Scientist: The target is a DUF4440 domain-containing protein from Bacillota, and the chain shown may be one domain of it.

Target sequence: MKDAIQTSKTIWNAMHEENKEALETYIMPNAWFVHMGITADRDEEIAIIMKRGIVYDTINIEKQEVNTVGPVTFVYSKMKLTAIVNGQSVTNPFVVTEAYIEEEGKLRLASMSYTRINY

Starting binder sequence: SELEEVRRRKREGHRRLRELQRELEATKPESEEGRRRRKEIRIAILEVVIEIVWLLDSMEERLLQ

Predicted starting complex, target first:
């Protein structure tokens, strides 16, 4: 539980810093990312970050809730995320669903889904 | 208006998606070159989708409030 929040924060920082090595370390090679209904695999997600197709400018995590269901630990991250997309800055409120599994003694991300919310 | 421009950009984005999807379908996956090209096309598709759902949809929602 405590490890899942730390892993989550490490991944979000890696997104912000465009740290490919950290992303590859903490994300399962067969993980999928969902952007409001549209799916990308890990390598596609990392590629879009590295080419700055989406720049994670400000990741303001307001709340994180953890729920363990069998072998899966979920982190629900409520945030306001300011991204730069096609040279334009946009802030979106999200709840991001992050699923973690343990592999070789370490938690790694298996799935991440962005849900845009209304405040 | 700003709303009309956002909607125009969304229509253009959807046209680009259809073009990329046709290109993806036309690119054969049997060779290493073909597989590499298909990955490039899929990344391009993802870029267009992110512009629509992260930026343009968000702008439209704000303007309609």
């Amino acid at each position: 539980m405590k490890d899942a929040i730390q892993t989550s924060k490490t991944i979000w920082n890696a997104m912000h810093e465009e740290n490919k090595e950290a992303l590859e370390t903490y994300i399962m090679p067969n993980a999928w990312f969902v952007h409001m209904g549209i799916t990308a695999d890990r390598d596609e997600e990392i590629a879009i970050i590295m080419k700055r197709g989406i720049v994670y400018d400000t990741i303001n995590i307001e709340k994180q809730e953890v729920n363990t269901v069998g072998p899966v630990t979920f982190v629900y991250s409520k945030m306001k995320l300011t991204a730069i997309v096609n040279g334009q800055s946009v802030t979106n409120p999200f709840v991001v669903t992050e699923a973690y599994i343990e592999e070789e003694g370490k938690l790694r991300l298996a799935s991440m889904s962005y849900t845009r919310i209304n405040y | 208006s700003e709303l009309e421009e956002v909607r125009r950009r969304k229509r253009e984005g959807h046209r680009r998606l259809r073009e990329l999807q046709r290109e993806l379908e036309a690119t054969k996956p049997e060779s290493e070159e073909g597989r590499r090209r298909r990955k490039e096309i899929r990344i391009a598709i993802l870029e267009v989708v992110i512009e629509i759902v992260w930026l343009l949809d968000s702008m439209e929602e704000r303007l309609l409030q």

The structures and the binding effects discussed here are all calculated, not measured, and only experiments could confirm them. The first edit is W54T. W54 sits on the binder's second helix, H-bonds to the target's H35 and packs against H35, M36, I54, L81, A83, F94 and Y114. Its backbone also H-bonds to N92. What does threonine do there?

Colleague: W54T is predicted to destabilize the complex severely, so the parent sequence stays as it is. T54 keeps only the backbone H-bond to the target's N92, and every side-chain contact disappears. Threonine is probably too small to fill the space that tryptophan occupies.

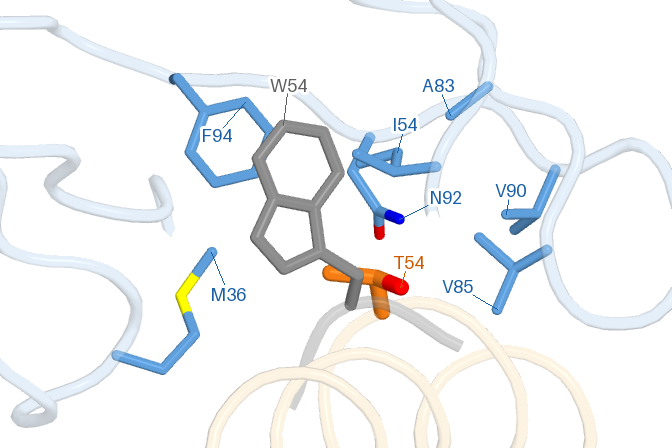
Close-up of W54T with the target's M36, I54, A83, V85, V90, N92 and F94; the old side chain is gray, the new one orange and the target's residues blue. Dashes in these pictures mark polar contacts in a single prediction; the discussion ignores those that don't recur across predictions.

Scientist: The next mutant carries two edits on the same helix, L46Y and L55F. L46 packs on the target's A40, E44 and I48, while L55 packs on V85, Q88 and V90. How does the pair fare?

Colleague: Computed binding goes down by a large margin, and neither edit is kept. Y46 actually gains contacts, with H-bonds to the target's H35 and E45 and packing on both, though it no longer touches E44. F55 keeps Q88 and V90 but loses V85. The contacts don't account for so large a drop. Tyrosine's polar hydroxyl may suit this mostly nonpolar patch poorly, but the two edits can't be separated here.

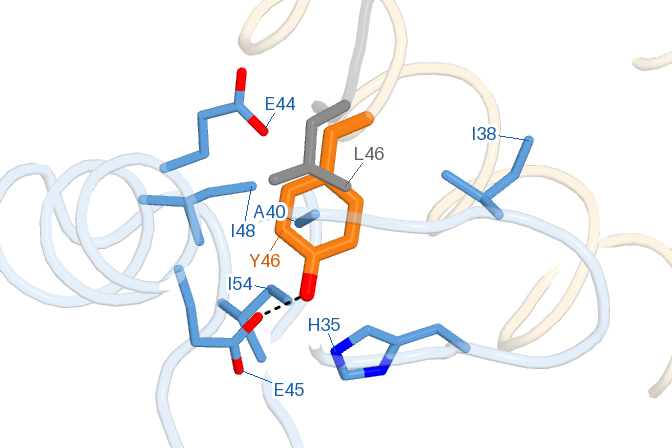
Close-up of L46Y with the target's H35, I38, A40, E44, E45, I48 and I54.

Scientist: Back to W54, this time with W54F. The parent sequence still has tryptophan there, H-bonded to the target's H35 and packed among its nonpolar residues. Phenylalanine keeps an aromatic ring. Where does this mutant land?

Colleague: It ranks far lower than the parent sequence, which carries on unchanged. F54 packs only on the target's I54 and F94, and its backbone still H-bonds to N92. The H-bond to H35 is gone. An aromatic ring alone seems not to be enough: phenylalanine is smaller than tryptophan and has no polar group to offer H35.

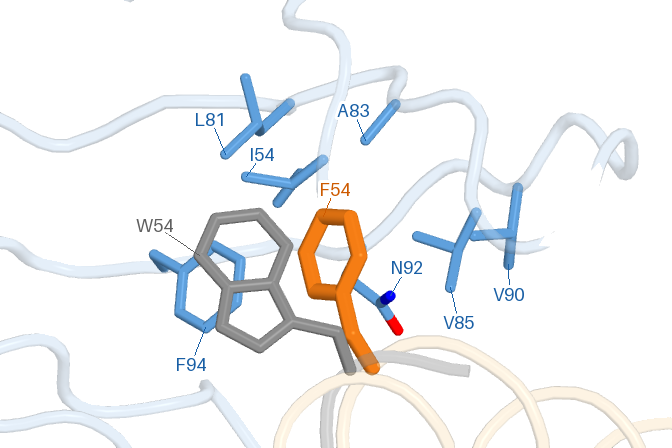
Close-up of W54F with the target's I54, L81, A83, V85, V90, N92 and F94.

Scientist: Now V53I and S58Q together. V53 is next to W54 in the sequence; it packs on the target's M36, and its backbone H-bonds to R116. S58, further along the helix, H-bonds to N92. What happens with both changed?

Colleague: The modelled interaction gets weaker, and the parent sequence is retained. I53 still packs on the target's M36, but the backbone H-bond to R116 is lost. Q58 trades its H-bond to N92 for one to R116 and packs on both residues. Isoleucine's extra bulk may disturb the fit at 53, though the pairing leaves either edit open to blame.

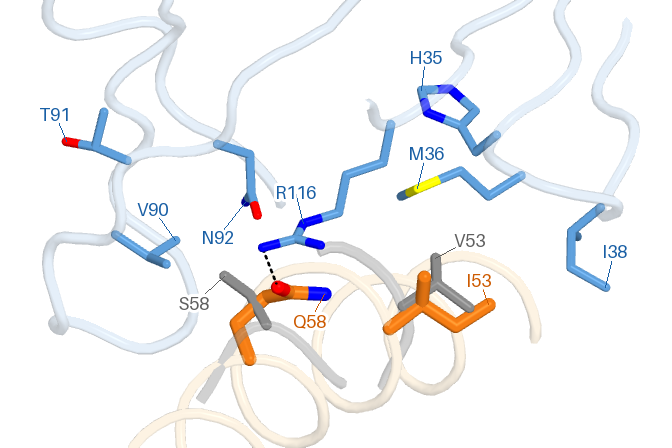
Close-up of S58Q and V53I with the target's H35, M36, I38, V90, T91, N92 and R116.

Scientist: Position 58 alone, then: S58E. The serine H-bonds to the target's N92, and glutamate brings a longer, negatively charged side chain.

Colleague: Predicted binding is about level with the parent sequence, so the serine stays. E58 packs on the target's V90 and no longer H-bonds to N92. Nearby, the binder's E61 loses its salt bridge with the target's R116. Those losses would suggest a weaker complex, so the contacts don't explain why the mutant holds its ground.

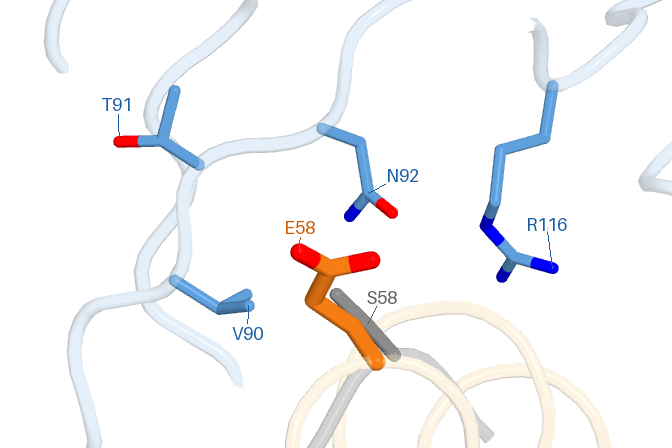
Close-up of S58E with the target's V90, T91, N92 and R116.

Scientist: V53Q with E61Q is next. V53 packs on the target's M36 and its backbone H-bonds to R116; E61, near the end of the helix, forms a salt bridge with that same R116. Does glutamine serve in both places?

Colleague: This mutant ranks lower, and the parent sequence remains the reference. Q53 keeps V53's contacts and adds a side-chain H-bond to the backbone of the target's M36. Q61 has no steady contact with the target. Swapping E61's negative charge for a neutral group removes its attraction to R116, which may be part of the cost, but the double edit hides each share.

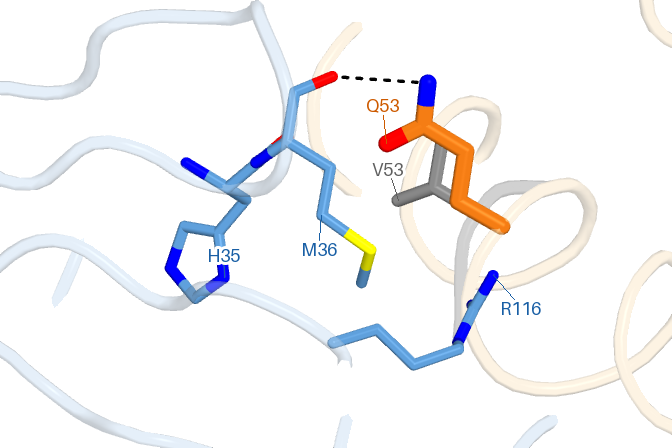
Close-up of V53Q with the target's H35, M36 and R116.

Scientist: Position 46 again, now with L46F as a single edit. The leucine packs on the target's A40, E44 and I48. What does phenylalanine change?

Colleague: L46F is predicted to stabilize the complex, and it becomes the new parent sequence. F46 keeps all three of the leucine's contacts and also packs on the target's H35. The likely benefit is a larger nonpolar surface, without the hydroxyl that tyrosine brought to this position.

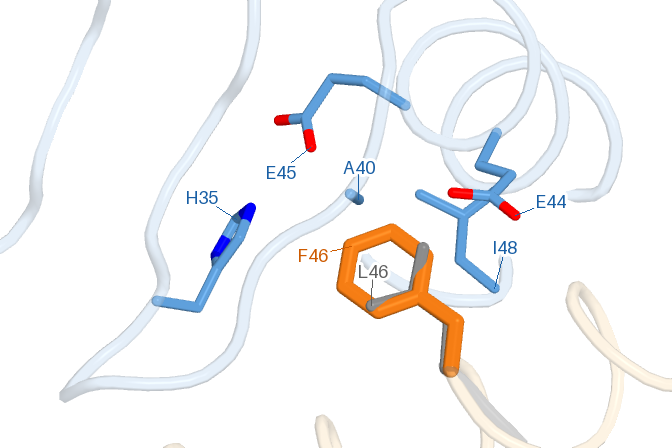
Close-up of L46F with the target's H35, A40, E44, E45 and I48.

Scientist: With F46 in place, the next edit is E47P. E47 packs on the target's I48 and K51 and forms a salt bridge with K51. What if proline takes its place?

Colleague: Predicted binding is weaker, and E47 is kept. P47 still touches the target's I48 but loses K51 altogether. The binder's K39 picks up a salt bridge with the target's D41, which evidently doesn't make up for it. The simplest inference is that K51 wants a negative charge opposite it, and proline has none.

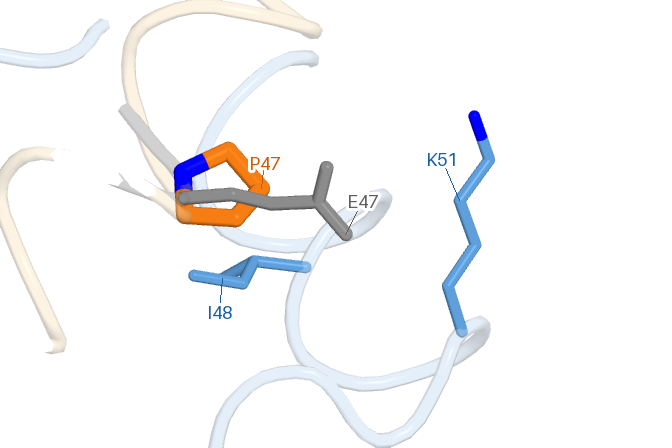
Close-up of E47P with the target's I48 and K51.

Scientist: Then V53D and D57Y in one mutant. V53 packs on the target's M36, with its backbone H-bonded to R116. D57 comes close to R116 without really engaging it. Which way does the pair go?

Colleague: Downward: the modelled interaction gets weaker, and neither edit is adopted. D53 still packs on the target's M36 and H-bonds to the backbone of G37, but the backbone H-bond to R116 is missing. Y57 now packs on R116. A charged side chain may be a poor stand-in for nonpolar valine at 53, although D57Y can't be ruled out as a contributor.

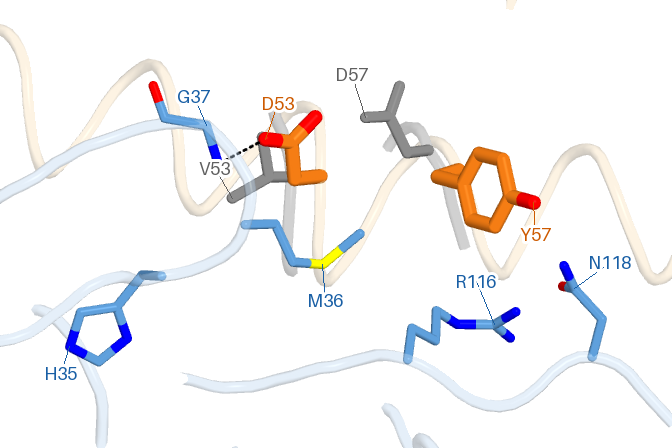
Close-up of V53D and D57Y with the target's H35, M36, G37, R116 and N118.

Scientist: Another pair: F46I and E51N. F46 packs on the target's H35, A40, E44 and I48. E51, one helix turn or so further on, packs on V85 and N86 and H-bonds to N86. Does changing both help or hurt?

Colleague: Computed binding goes up, and both edits carry forward into the parent sequence. I46 gives up the target's H35 but keeps A40, E44 and I48, while N51 makes only marginal contact with V85 and N86. Elsewhere, the binder's R42 gains an H-bond to the backbone of T39. On paper the edited residues touch less than before, so the contacts don't explain the gain, and it can't be credited to either edit alone.

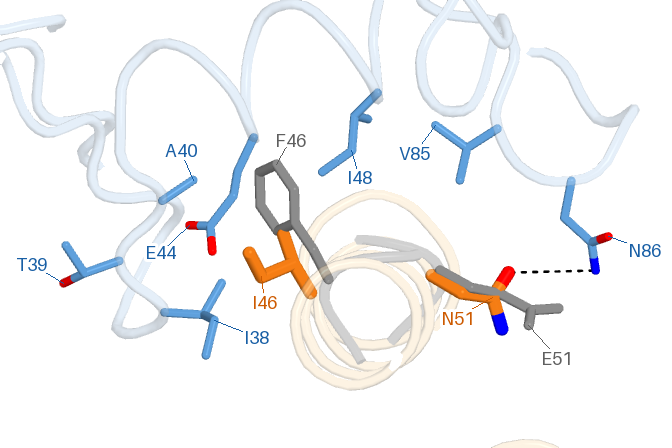
Close-up of F46I and E51N with the target's I38, T39, A40, E44, I48, V85 and N86.

Scientist: In this new parent sequence, W54 packs on the target's Y56 as well as on H35, M36, I54, L81, A83, F94 and Y114, and still H-bonds to H35. The next mutant combines W54L with D57Q, where D57 only grazes R116. What is the effect?

Colleague: The pair is predicted to destabilize the complex badly, so W54 and D57 both remain. L54 packs on just the target's M36 and F94, with its backbone still H-bonded to N92, and Q57 has no steady contact. Leucine is nonpolar but much smaller than tryptophan and can't H-bond to H35. That fits the earlier results at 54, though D57Q comes along here.

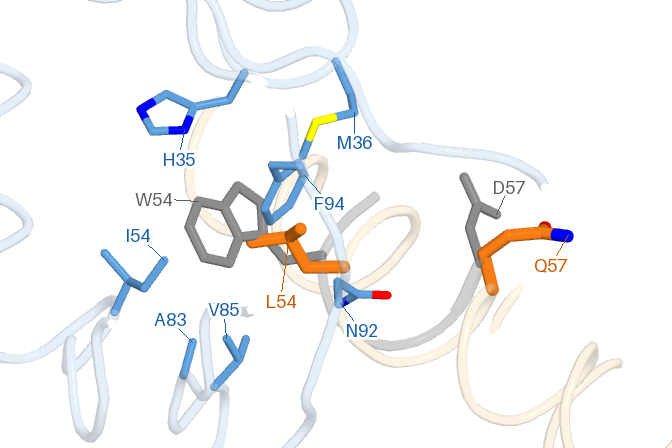
Close-up of W54L and D57Q with the target's H35, M36, I54, A83, V85, N92 and F94.

Scientist: I46L and E61A come next. I46 packs on the target's A40, E44 and I48, and E61 holds its salt bridge with R116. How does that mutant rank?

Colleague: It ranks lower than the parent sequence, which stands. L46 touches the same three target residues as I46, whereas A61 touches nothing steadily. Losing the negative charge opposite R116 is a reasonable suspect, as it was with E61Q, but I46L may contribute too.

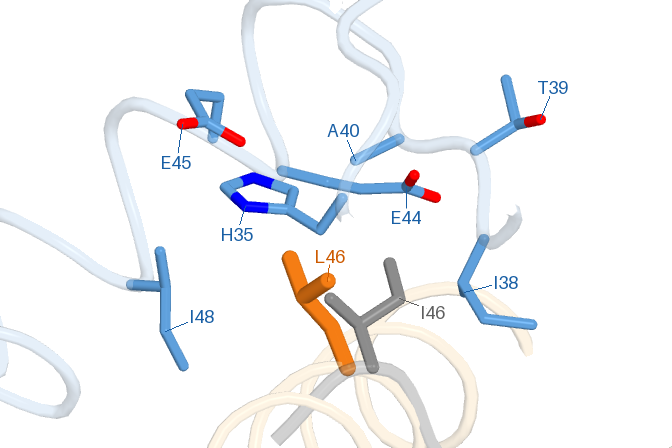
Close-up of I46L with the target's H35, I38, T39, A40, E44, E45 and I48.

Scientist: The same I46L also appears with N51D. N51 sits at the edge, making only marginal contact with the target's V85 and N86, and I46 packs on A40, E44 and I48 as before.

Colleague: Here predicted binding is far weaker, and neither edit survives. L46 keeps the target's A40 and I48 but not E44, while D51 forms an H-bond to N86. The binder's R42 also loses its H-bond to the backbone of T39. A negative charge at 51 may be unwelcome, but the contacts don't explain so large a drop, and the blame can't be divided.

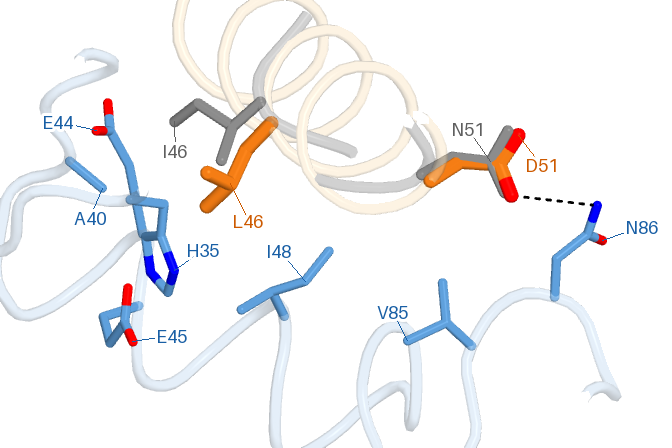
Close-up of I46L and N51D with the target's H35, A40, E44, E45, I48, V85 and N86.

Scientist: What about M59L? M59 lies near the target's Q88 on the same helix but makes only slight contact with it.

Colleague: There is essentially no change in computed binding, so the methionine is kept. L59 sits just as lightly against Q88. One nonpolar side chain replaces another at the fringe, which probably explains the small effect.

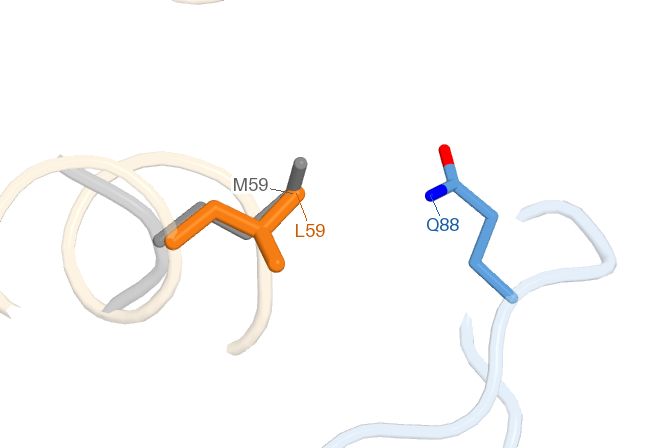
Close-up of M59L with the target's Q88.

Scientist: L55Y tests position 55 by itself. The leucine packs on the target's V85, Q88 and V90. Can tyrosine take over?

Colleague: Not according to the predictions: the complex is computed to be less stable, and L55 remains. Y55 still packs on all three target residues, but the binder's R9 loses its H-bond to Q88. A bulkier, more polar side chain may fit less well between V85 and V90.

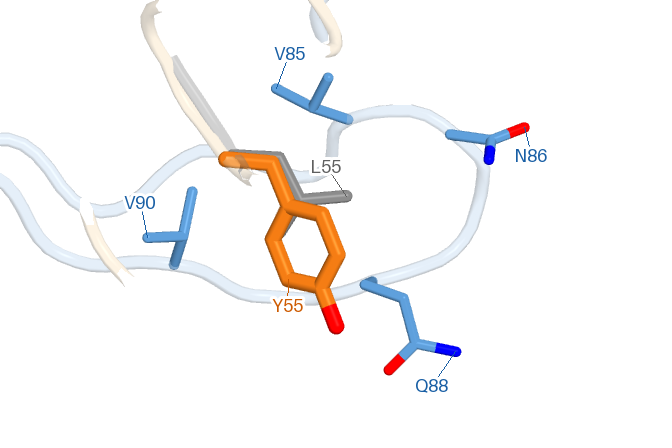
Close-up of L55Y with the target's V85, N86, Q88 and V90.

Scientist: Next, E47Y with V53L. In the current parent sequence, E47 packs on the target's K51 and forms a salt bridge with it. V53 packs on M36, and its backbone H-bonds to R116. What do these two edits do?

Colleague: Predicted binding falls steeply, and the parent sequence is unchanged. The whole binder settles differently on the target. Y47 packs on G53 instead of K51, and L53 has no steady contact at all. Losing the charge that pairs with K51 probably hurts, as with proline at 47, but V53L may matter just as much.

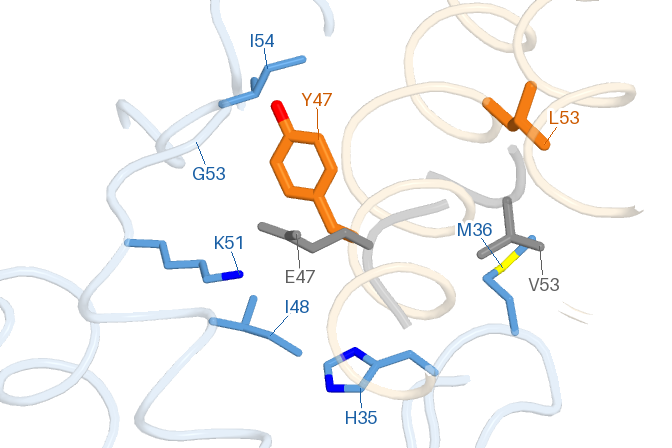
Close-up of E47Y and V53L with the target's H35, M36, I48, K51, G53 and I54.

Scientist: I46V is a single, conservative edit. I46 packs on the target's A40, E44 and I48, and valine is only slightly shorter. Is the difference noticeable?

Colleague: It is. The modelled interaction gets weaker, and isoleucine stays. V46 holds on to the target's A40 and I48 but no longer reaches E44. The smaller nonpolar side chain likely leaves this spot less well filled.

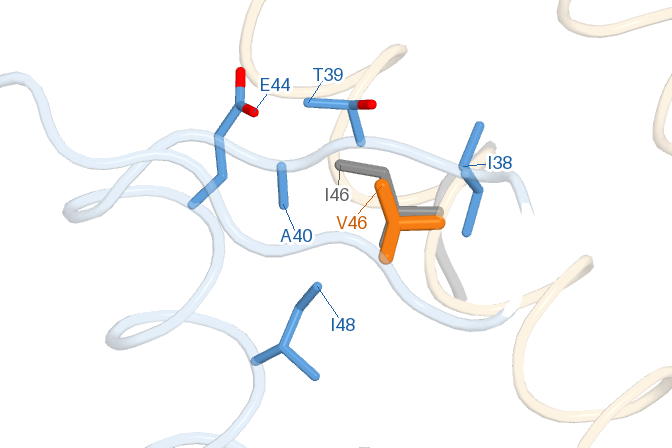
Close-up of I46V with the target's I38, T39, A40, E44 and I48.

Scientist: The same swap one position earlier is I45V. I45 only brushes the target's I38. Does it behave the same way?

Colleague: No, this mutant ranks about level with the parent sequence, and I45 is left in place. V45 meets I38 as lightly as before. With so little contact to lose, a slightly smaller side chain would be expected to matter little.

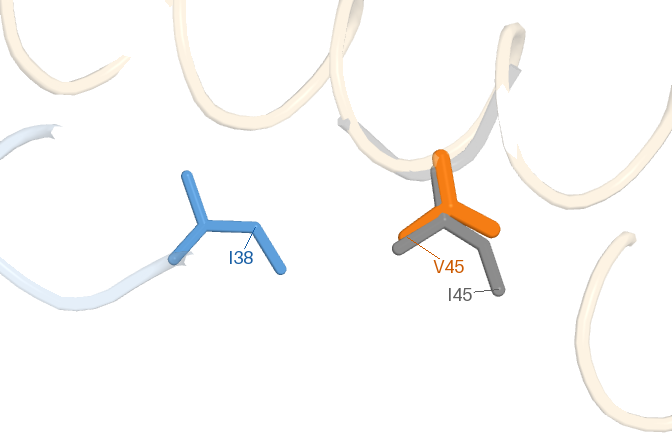
Close-up of I45V with the target's I38.

Scientist: Then R42Q with V53M. R42, near the start of the second helix, packs on the target's E44, forms a salt bridge with it and H-bonds to the backbone of T39. V53 packs on M36, with its backbone H-bonded to R116. What do the predictions say?

Colleague: They put this mutant far below the parent sequence, which is retained. Q42 still packs on the target's E44 but loses the salt bridge and the H-bond to T39. M53 keeps M36 and loses the backbone H-bond to R116, and W54 lets go of H35. Removing R42's positive charge opposite E44 is a plausible cost, but V53M is there too.

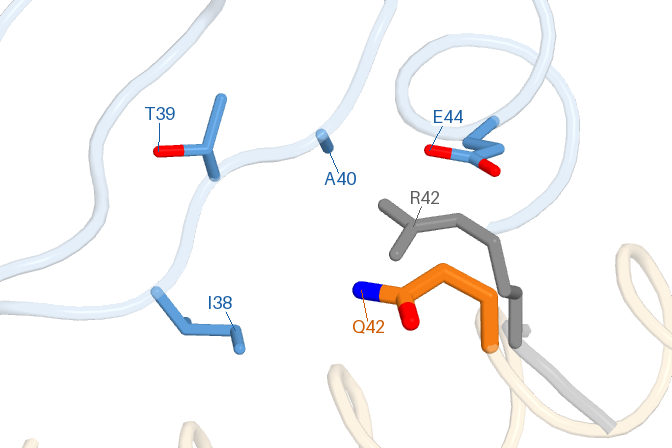
Close-up of R42Q with the target's I38, T39, A40 and E44.

Scientist: So which sequence comes out on top?

Colleague: The one carrying I46 and N51, which differs from the start only by L46I and E51N. Its modelled interaction is much stronger than that of the starting design.

Final binder sequence: SELEEVRRRKREGHRRLRELQRELEATKPESEEGRRRRKEIRIAIIEVVINIVWLLDSMEERLLQ

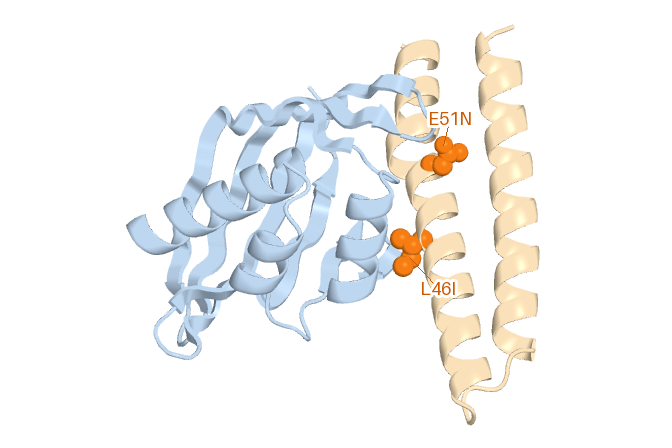
The whole final complex, with the target pale blue, the binder pale orange and the side chains that differ from the start shown as orange spheres.

Scientist: What does this target want from a binder?

Colleague: Above all, the predictions favor tryptophan at 54. It fills a pocket lined by the target's M36, I54, Y56, L81, A83, F94 and Y114 and H-bonds to H35. Threonine and phenylalanine each cost a great deal alone, and leucine does so alongside another edit, so neither bulk nor an aromatic ring should be given up there.

Around it, the predictions favor nonpolar side chains of the right size. At 46, against A40, E44 and I48, phenylalanine beats leucine and isoleucine beats valine. Whether isoleucine beats phenylalanine is open, because that change came with E51N. Tyrosine at 46 is best avoided, though it was only seen together with L55F. At 55, leucine suits V85, Q88 and V90 better than tyrosine does. At 53, valine is the safest choice: isoleucine, glutamine, aspartate, leucine and methionine all appear in weaker mutants, but always with a second edit.

Charges should complement the target's. E47 faces K51, and proline there weakens predicted binding on its own. R42 faces E44 and E61 faces R116, but both were only changed in pairs. S58E also loses the E61 salt bridge without a predicted penalty, so that contact may matter less than it looks. At 51, asparagine belongs to the best design and aspartate to a much weaker one, which hints against a negative charge without proving it.

The edges are more forgiving: I45V, M59L and S58E change little. Effort is better spent on keeping the tryptophan, the nonpolar packing around it and the matched charges. More contacts alone are a poor guide, since some mutants gain them and still rank lower.